Changing a minibinder for a TfoX N-terminal domain-containing protein

The target is a TfoX N-terminal domain-containing protein from Bacteroidota.

Target sequence, possibly a single domain: MTEAEKHFAELAAKMPEAQQGKMFGALCLKASNGKTFLLSKNENIAIKLSGELLEEALDLSGASIFEPSEGKKMNGWVQIPVEHQNRWKDFAQSAFEEVEKTAKKP

Starting binder: SRRLRKELRRNRIKARKLLAEIIKANGGEAEVEEEEAEAEDEDDDAGDFSLEERYYMLLWIIRMTKMQLKALQ

Backbone model:
């Protein structure tokens, strides 16, 4: 088990309501509606945030907006390195709650 | 590291296919030779993403995989 897989397992254990999955070789977490809010690969997570938490995450050293540039297609996604893993659960919980709001009405 | 290199190759193939699909979806024309599908469909939990979102996520994963391989050298 790599360090990245170990850190993901620790995070997932703190998020029992989230479903674990795999996408293109990266481990991911999904809300109950099946929407993905977090990916983990190589000691980094990419996570869907909004509002104040997105701004807070971007202020962390080493964190960055998930990819580029003109005509952004991944609004709200931020990459956060393992150096800030003590914050990962708080960000993940917020992302989980937000993505659940986007579920279609019954 | 053999596993990581195999993963990288598969994901590069998937990225080319996704780009072609995006071009077609935007009204462009792309004639893409369909390579033999060596990509593992079992790993595709990306159904909740749009084509463009899947492409950008895949590019990120490719970059992370390259960094993992470089760290092993």

All structures here are computed, and every statement about binding is a prediction drawn from them, not a measurement.

Q: The starting binder is the first parent sequence. What does M64Y, in its second helix, do?

A: Predicted binding is weaker. M64 lies against target K41, N42 and N44, and its backbone hydrogen-bonds to N42. Tyrosine keeps only the packing against N42, and binder M57 loses target L39 and W77. A rigid ring may fit here less easily than flexible methionine.

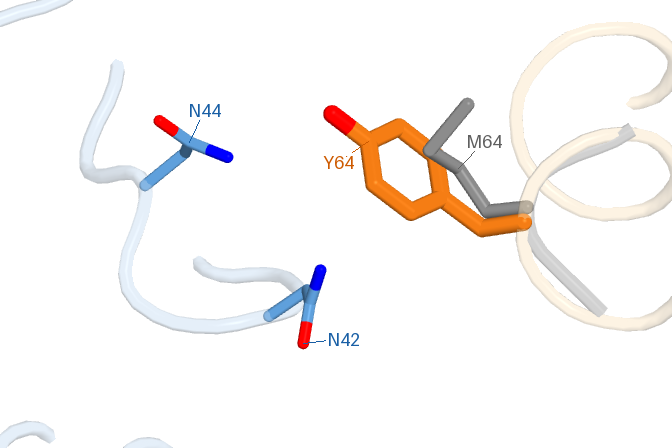
M64Y near target N42 and N44, with the old binder overlaid on the new pose, the old side chain gray, the new one orange and target residues blue. The close-ups each come from a single predicted structure, whose polar contacts are dashed; the text counts only contacts that most of the models share.

Q: How does M57W, which puts a larger side chain in the second helix, fare?

A: It scores about level with the parent sequence. M57 sits in a hydrophobic patch formed by target M23, L39, F66, M74 and W77. Tryptophan keeps these and adds target A46, but binder W60 loses packing against target N44, I45 and Q79, so gain and loss may cancel.

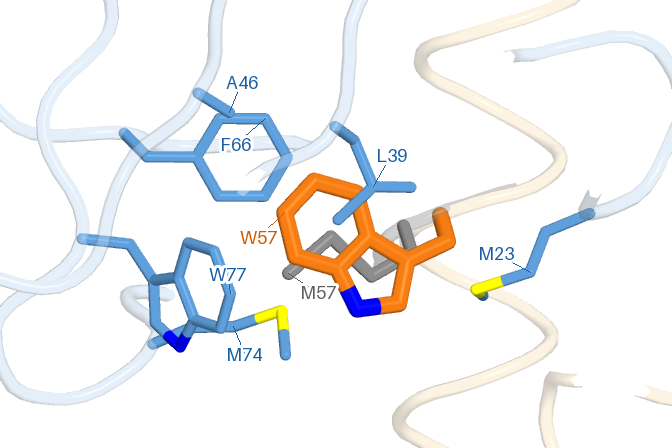
M57W among target M23, L39, A46, F66, M74 and W77.

Q: D43L removes a negative charge from the binder's loop. What follows?

A: Predicted binding is essentially unchanged. Aspartate rests against target K22, whereas leucine only grazes it, which suggests that this contact contributes little.

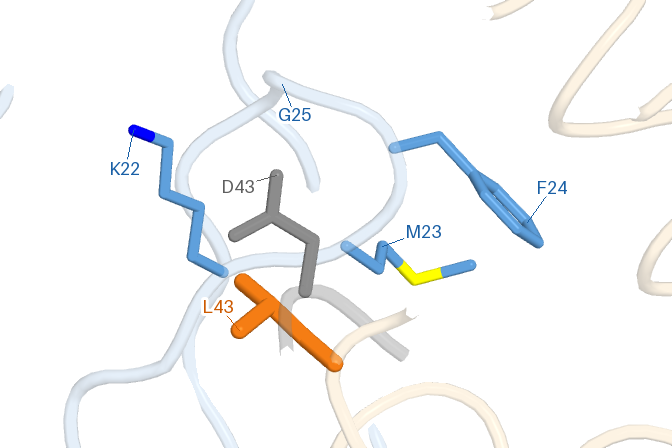
D43L beside target K22, M23, F24 and G25.

Q: What happens with the branched side chain of M57L?

A: The mutant is predicted to bind about as well. Leucine retains target M23, F66 and M74 but loses L39 and W77. New contacts from binder W60 and R63 to target P68 may compensate.

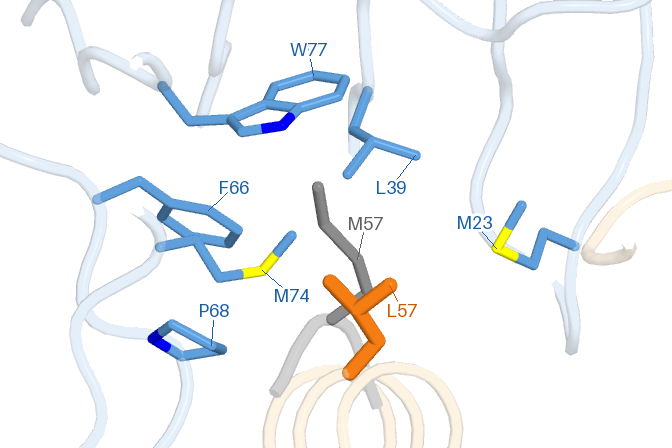
M57L with target M23, L39, F66, P68, M74 and W77.

Q: Q68E adds an acid late in the second helix. Does it matter?

A: Predicted binding hardly moves. Q68 hydrogen-bonds to target K41 and touches N42, while glutamate keeps only N42. An opposite charge near a lysine does not guarantee a salt bridge, and none appears here.

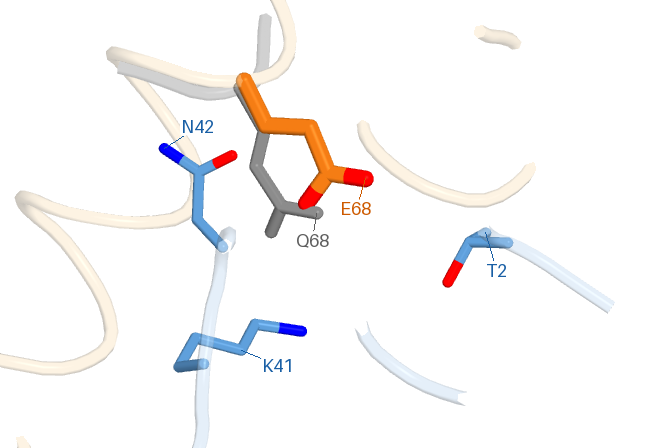
Q68E near target T2, K41 and N42.

Q: What comes of lengthening a loop acid with D44E?

A: The mutant scores on a par with the parent sequence. Binder D44 only brushes target K22 and F24, and glutamate finds no lasting partner, so there was probably little to lose.

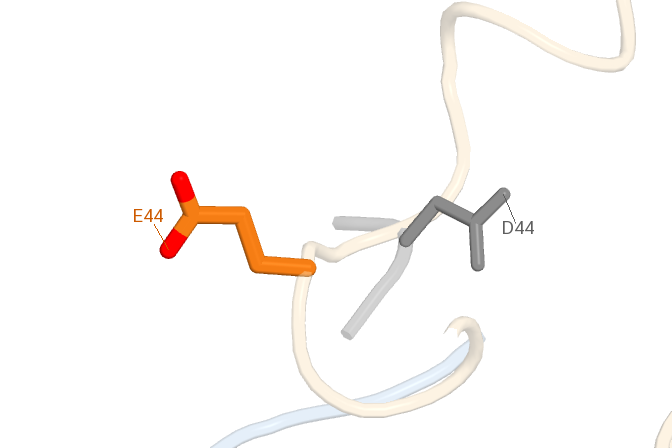
D44E, with the old binder overlaid on the new pose and no target residue close enough to draw.

Q: And reversing a loop charge with D43K?

A: Predicted binding stays about the same. Lysine gives up the contact with target K22, while binder D48 gains a salt bridge to target K30. In this parent sequence, the charge at position 43 seems unimportant.

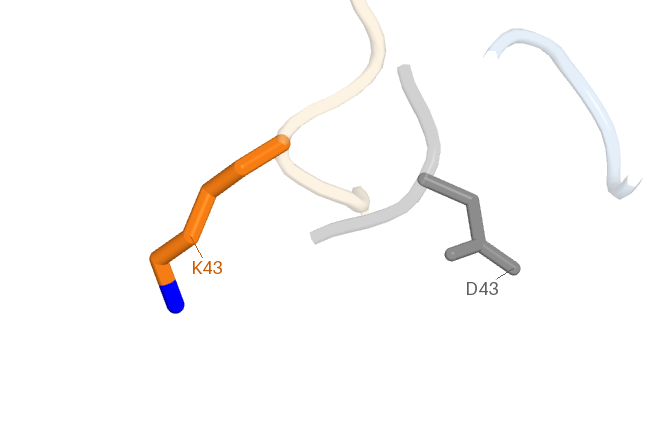
D43K, with the old binder overlaid on the new pose and no target residue within drawing range.

Q: E7I puts a hydrophobic residue in the first helix. What is the result?

A: This mutant is predicted to bind worse. E7 forms a salt bridge with target K41, while isoleucine makes no stable contact with the target. The missing charge pair is a likely cause, although binder M57 also loses target F66 and W77.

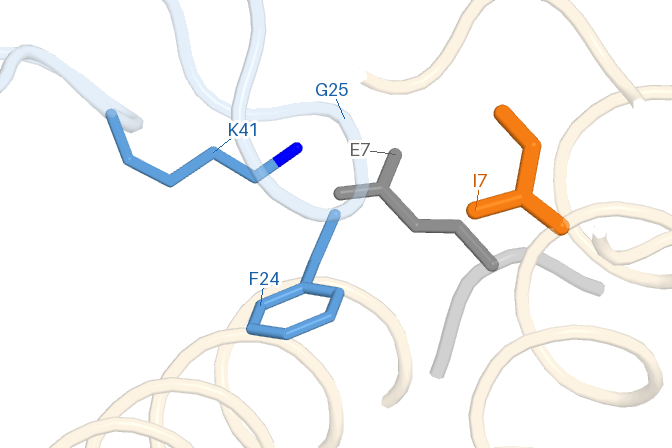
E7I near target F24, G25 and K41.

Q: How does I61F, adding a ring to the second helix, compare?

A: It scores below the parent sequence. Phenylalanine keeps isoleucine's contacts with target F24, A26 and K41 and adds M23. However, binder M57 loses target F66 and W77, and binder Y56 loses target M74. The extra bulk may shift how the helix sits.

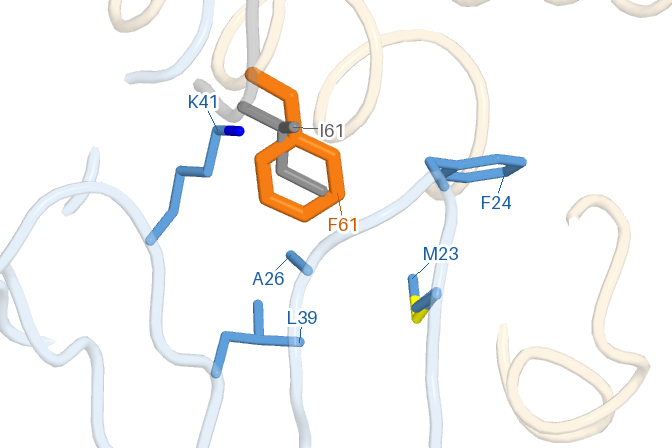
I61F among target M23, F24, A26, L39 and K41.

Q: What does the conservative loop change D43E do?

A: It leaves predicted binding much as it was. The contact with target K22 becomes marginal, and binder D48 pairs with target K30. As with leucine and lysine here, loosening the K22 contact has no evident cost.

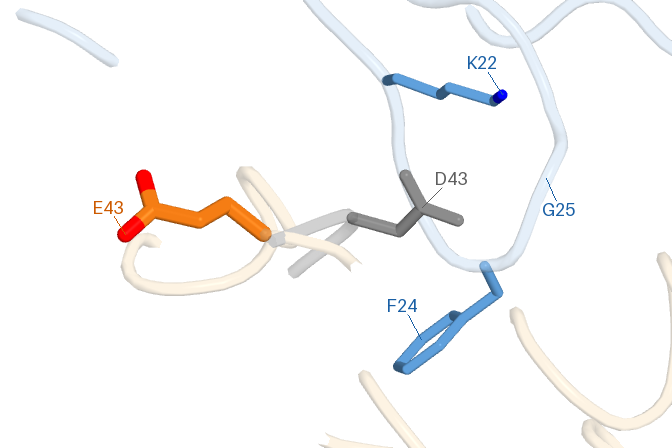
D43E beside target K22, F24 and G25.

Q: L4I moves a side-chain branch early in the first helix. What is the effect?

A: The two designs score about alike. Leucine only skims target K41 and isoleucine has no consistent contact, as expected of a position at the edge of the interface.

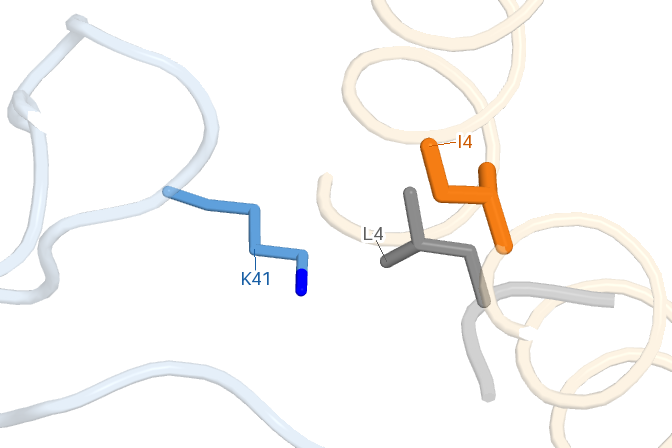
L4I near target K41.

Q: How does the loop respond to the hydrophobic change D44L?

A: Predicted binding is similar. Aspartate's faint contacts with target K22 and F24 disappear, and leucine settles against nothing on the target, although binder D43 now reaches F24. Hydrophobic surface generally helps only when it is buried.

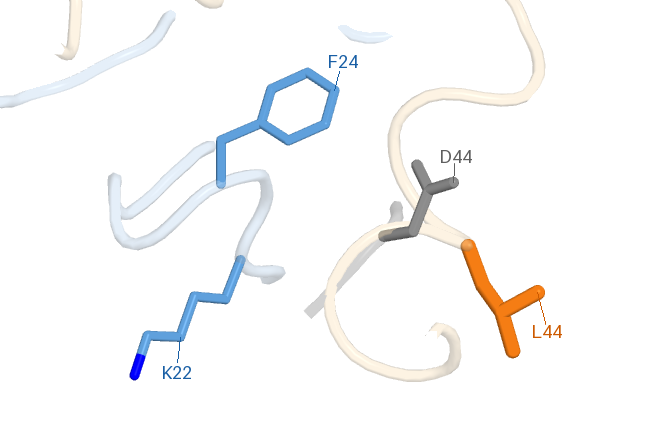
D44L near target K22 and F24.

Q: What about an aromatic ring in the second helix, through M57F?

A: The mutant roughly ties with the parent sequence. Like methionine, phenylalanine meets target M23, L39, F66, M74 and W77. Covering the same patch with similarly nonpolar atoms plausibly explains the tie.

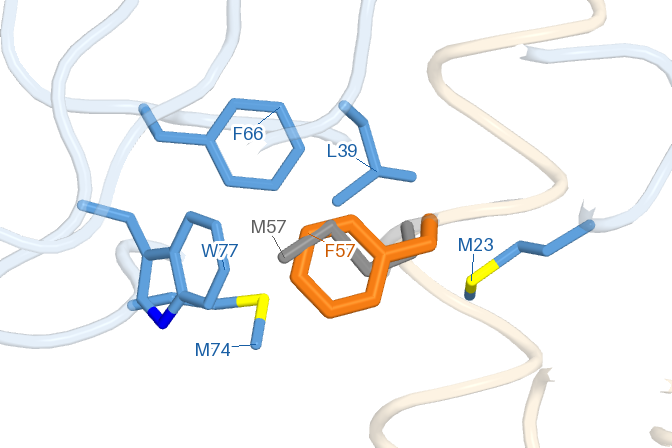
M57F among target M23, L39, F66, M74 and W77.

Q: F49Y adds a hydroxyl to a ring in the loop. What follows?

A: Predicted binding is stronger, and F49Y becomes part of the parent sequence. Phenylalanine touches target M23, T36 and W77. Tyrosine leaves M23, keeps T36 and W77, adds target K35 and K48, and hydrogen-bonds to the T36 backbone. A ring with a polar tip seems to suit this border between hydrophobic and polar surface. The second helix also adjusts, which may contribute: binder L59 gains target F66 and P68, while binder M57 loses F66.

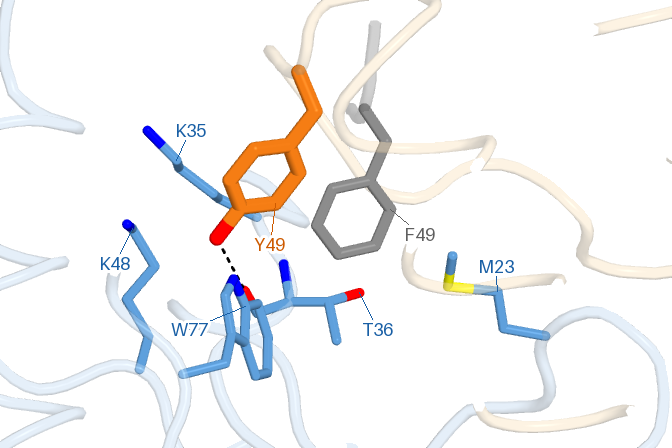
F49Y with target M23, K35, T36, K48 and W77.

Q: With Y49 in place, what does D43E do?

A: It is predicted to bind about as well as the new parent sequence. Aspartate has only glancing contact with target K22 and M23. Glutamate extends this to target F24, apparently too lightly to matter.

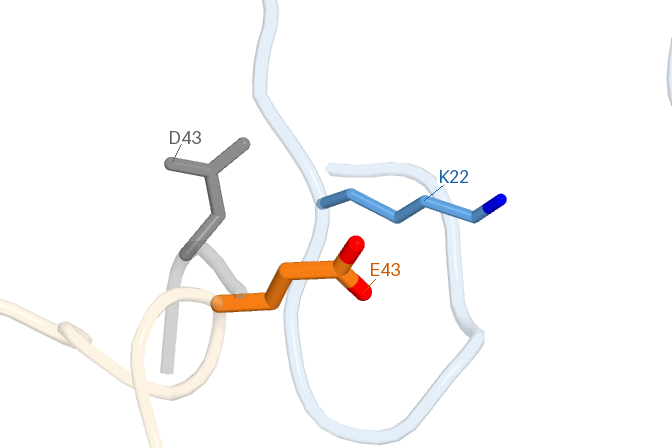
D43E near target K22.

Q: L58H puts a polar ring in the second helix. How does it fare?

A: It scores far above the parent sequence and is carried forward with F49Y. Leucine touches target F24, while histidine lies against both M23 and F24. Elsewhere, binder R10 gains target F24 as binder I61 loses it, the backbone of binder A46 hydrogen-bonds to target T36, and binder E53 forms a salt bridge with target K48. The flat ring may fit better beside M23 and F24 and let the surrounding interface settle, so the benefit need not be purely local.

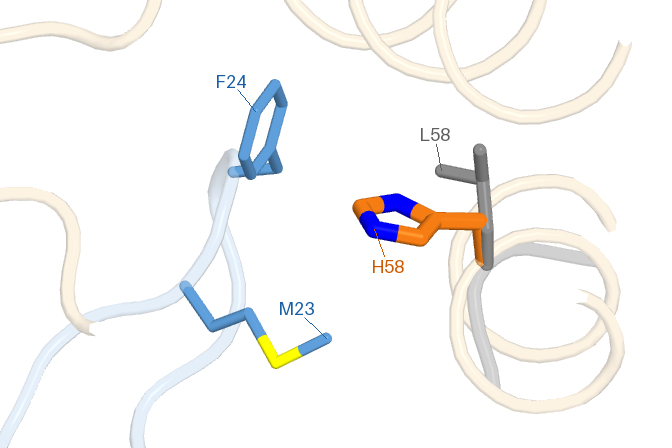
L58H against target M23 and F24.

Q: What does D43E do in a binder carrying both Y49 and H58?

A: Here predicted binding is weaker. D43 now rests against target F24 and hydrogen-bonds to its backbone. Glutamate does both too, so the contacts do not explain the drop. Perhaps an extra methylene, harmless while the position was loosely engaged, is harder to accommodate once it is anchored.

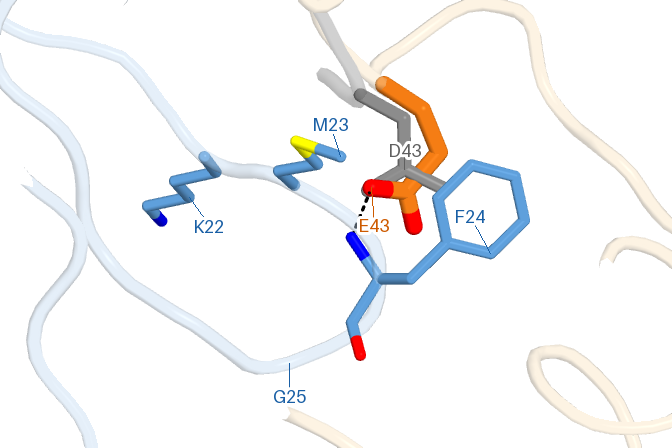
D43E beside target K22, M23, F24 and G25.

Q: M57I places a branch next to the backbone of the second helix. What happens?

A: The mutant is predicted to bind far worse. Methionine reaches target M23, L39, M74 and W77, but isoleucine keeps only M23 and L39, and binder L59 and R63 lose target F66. Isoleucine may lack the shape to span the patch. The tolerated leucine, phenylalanine and tryptophan all kept M74, but they were tried in an earlier parent sequence, so context may matter too.

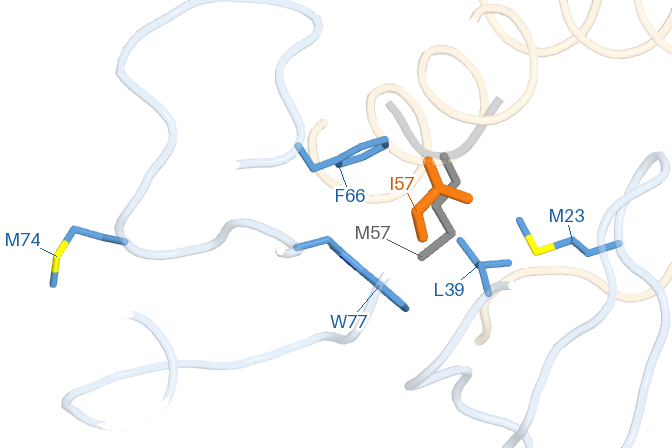
M57I among target M23, L39, F66, M74 and W77.

Q: A39M lengthens a small side chain in the loop. What is the outcome?

A: Predicted binding is about the same, and the change is not kept. Alanine hardly reaches target F24, while methionine sits against it. Other binder residues already surround that ring, so another contact may add little.

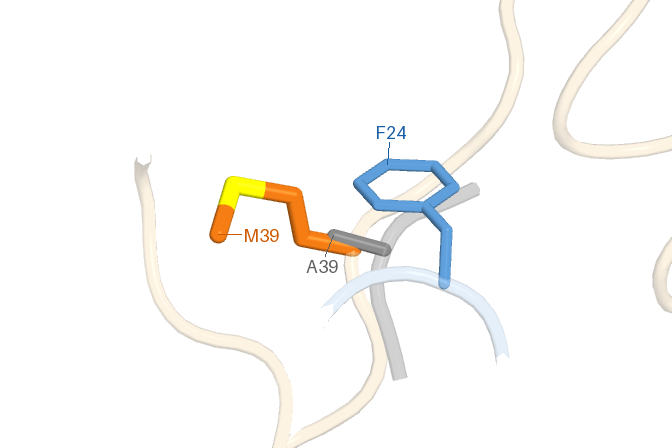
A39M beside target F24.

The best design carries F49Y and L58H and is predicted to bind far better than the starting binder.

Its sequence is: SRRLRKELRRNRIKARKLLAEIIKANGGEAEVEEEEAEAEDEDDDAGDYSLEERYYMHLWIIRMTKMQLKALQ

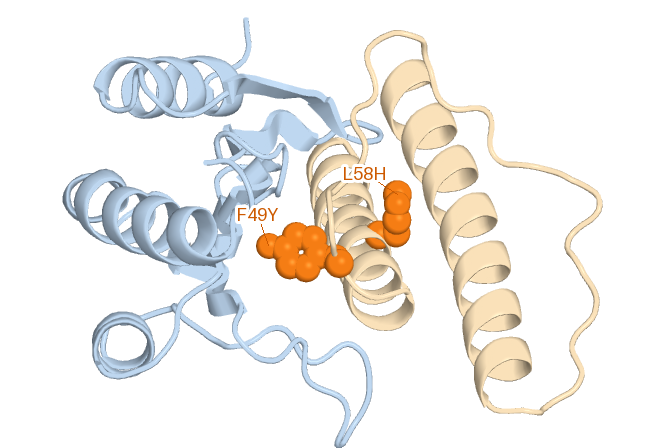
The final complex, with the target pale blue, the binder pale orange and the side chains of F49Y and L58H as orange spheres.

The predictions favor a binder whose second helix covers the target's hydrophobic patch. Binder position 57 calls for a nonpolar side chain with enough reach, such as methionine spanning target M23, L39, M74 and W77. Beside it, binder W60 lies across the target's strands and hydrogen-bonds to target Q79, though it was never varied. The gains come from rings with polar atoms: tyrosine at binder position 49, bonded to the backbone of target T36, and histidine at 58, against target M23 and F24.

Around this core, the predictions favor keeping binder E7 for its salt bridge with target K41, and the short acid of binder D43 once it engages target F24. They disfavor phenylalanine at binder position 61, tyrosine at 64 and especially isoleucine at 57. The changes tried at binder positions 4, 39, 44 and 68 make little predicted difference.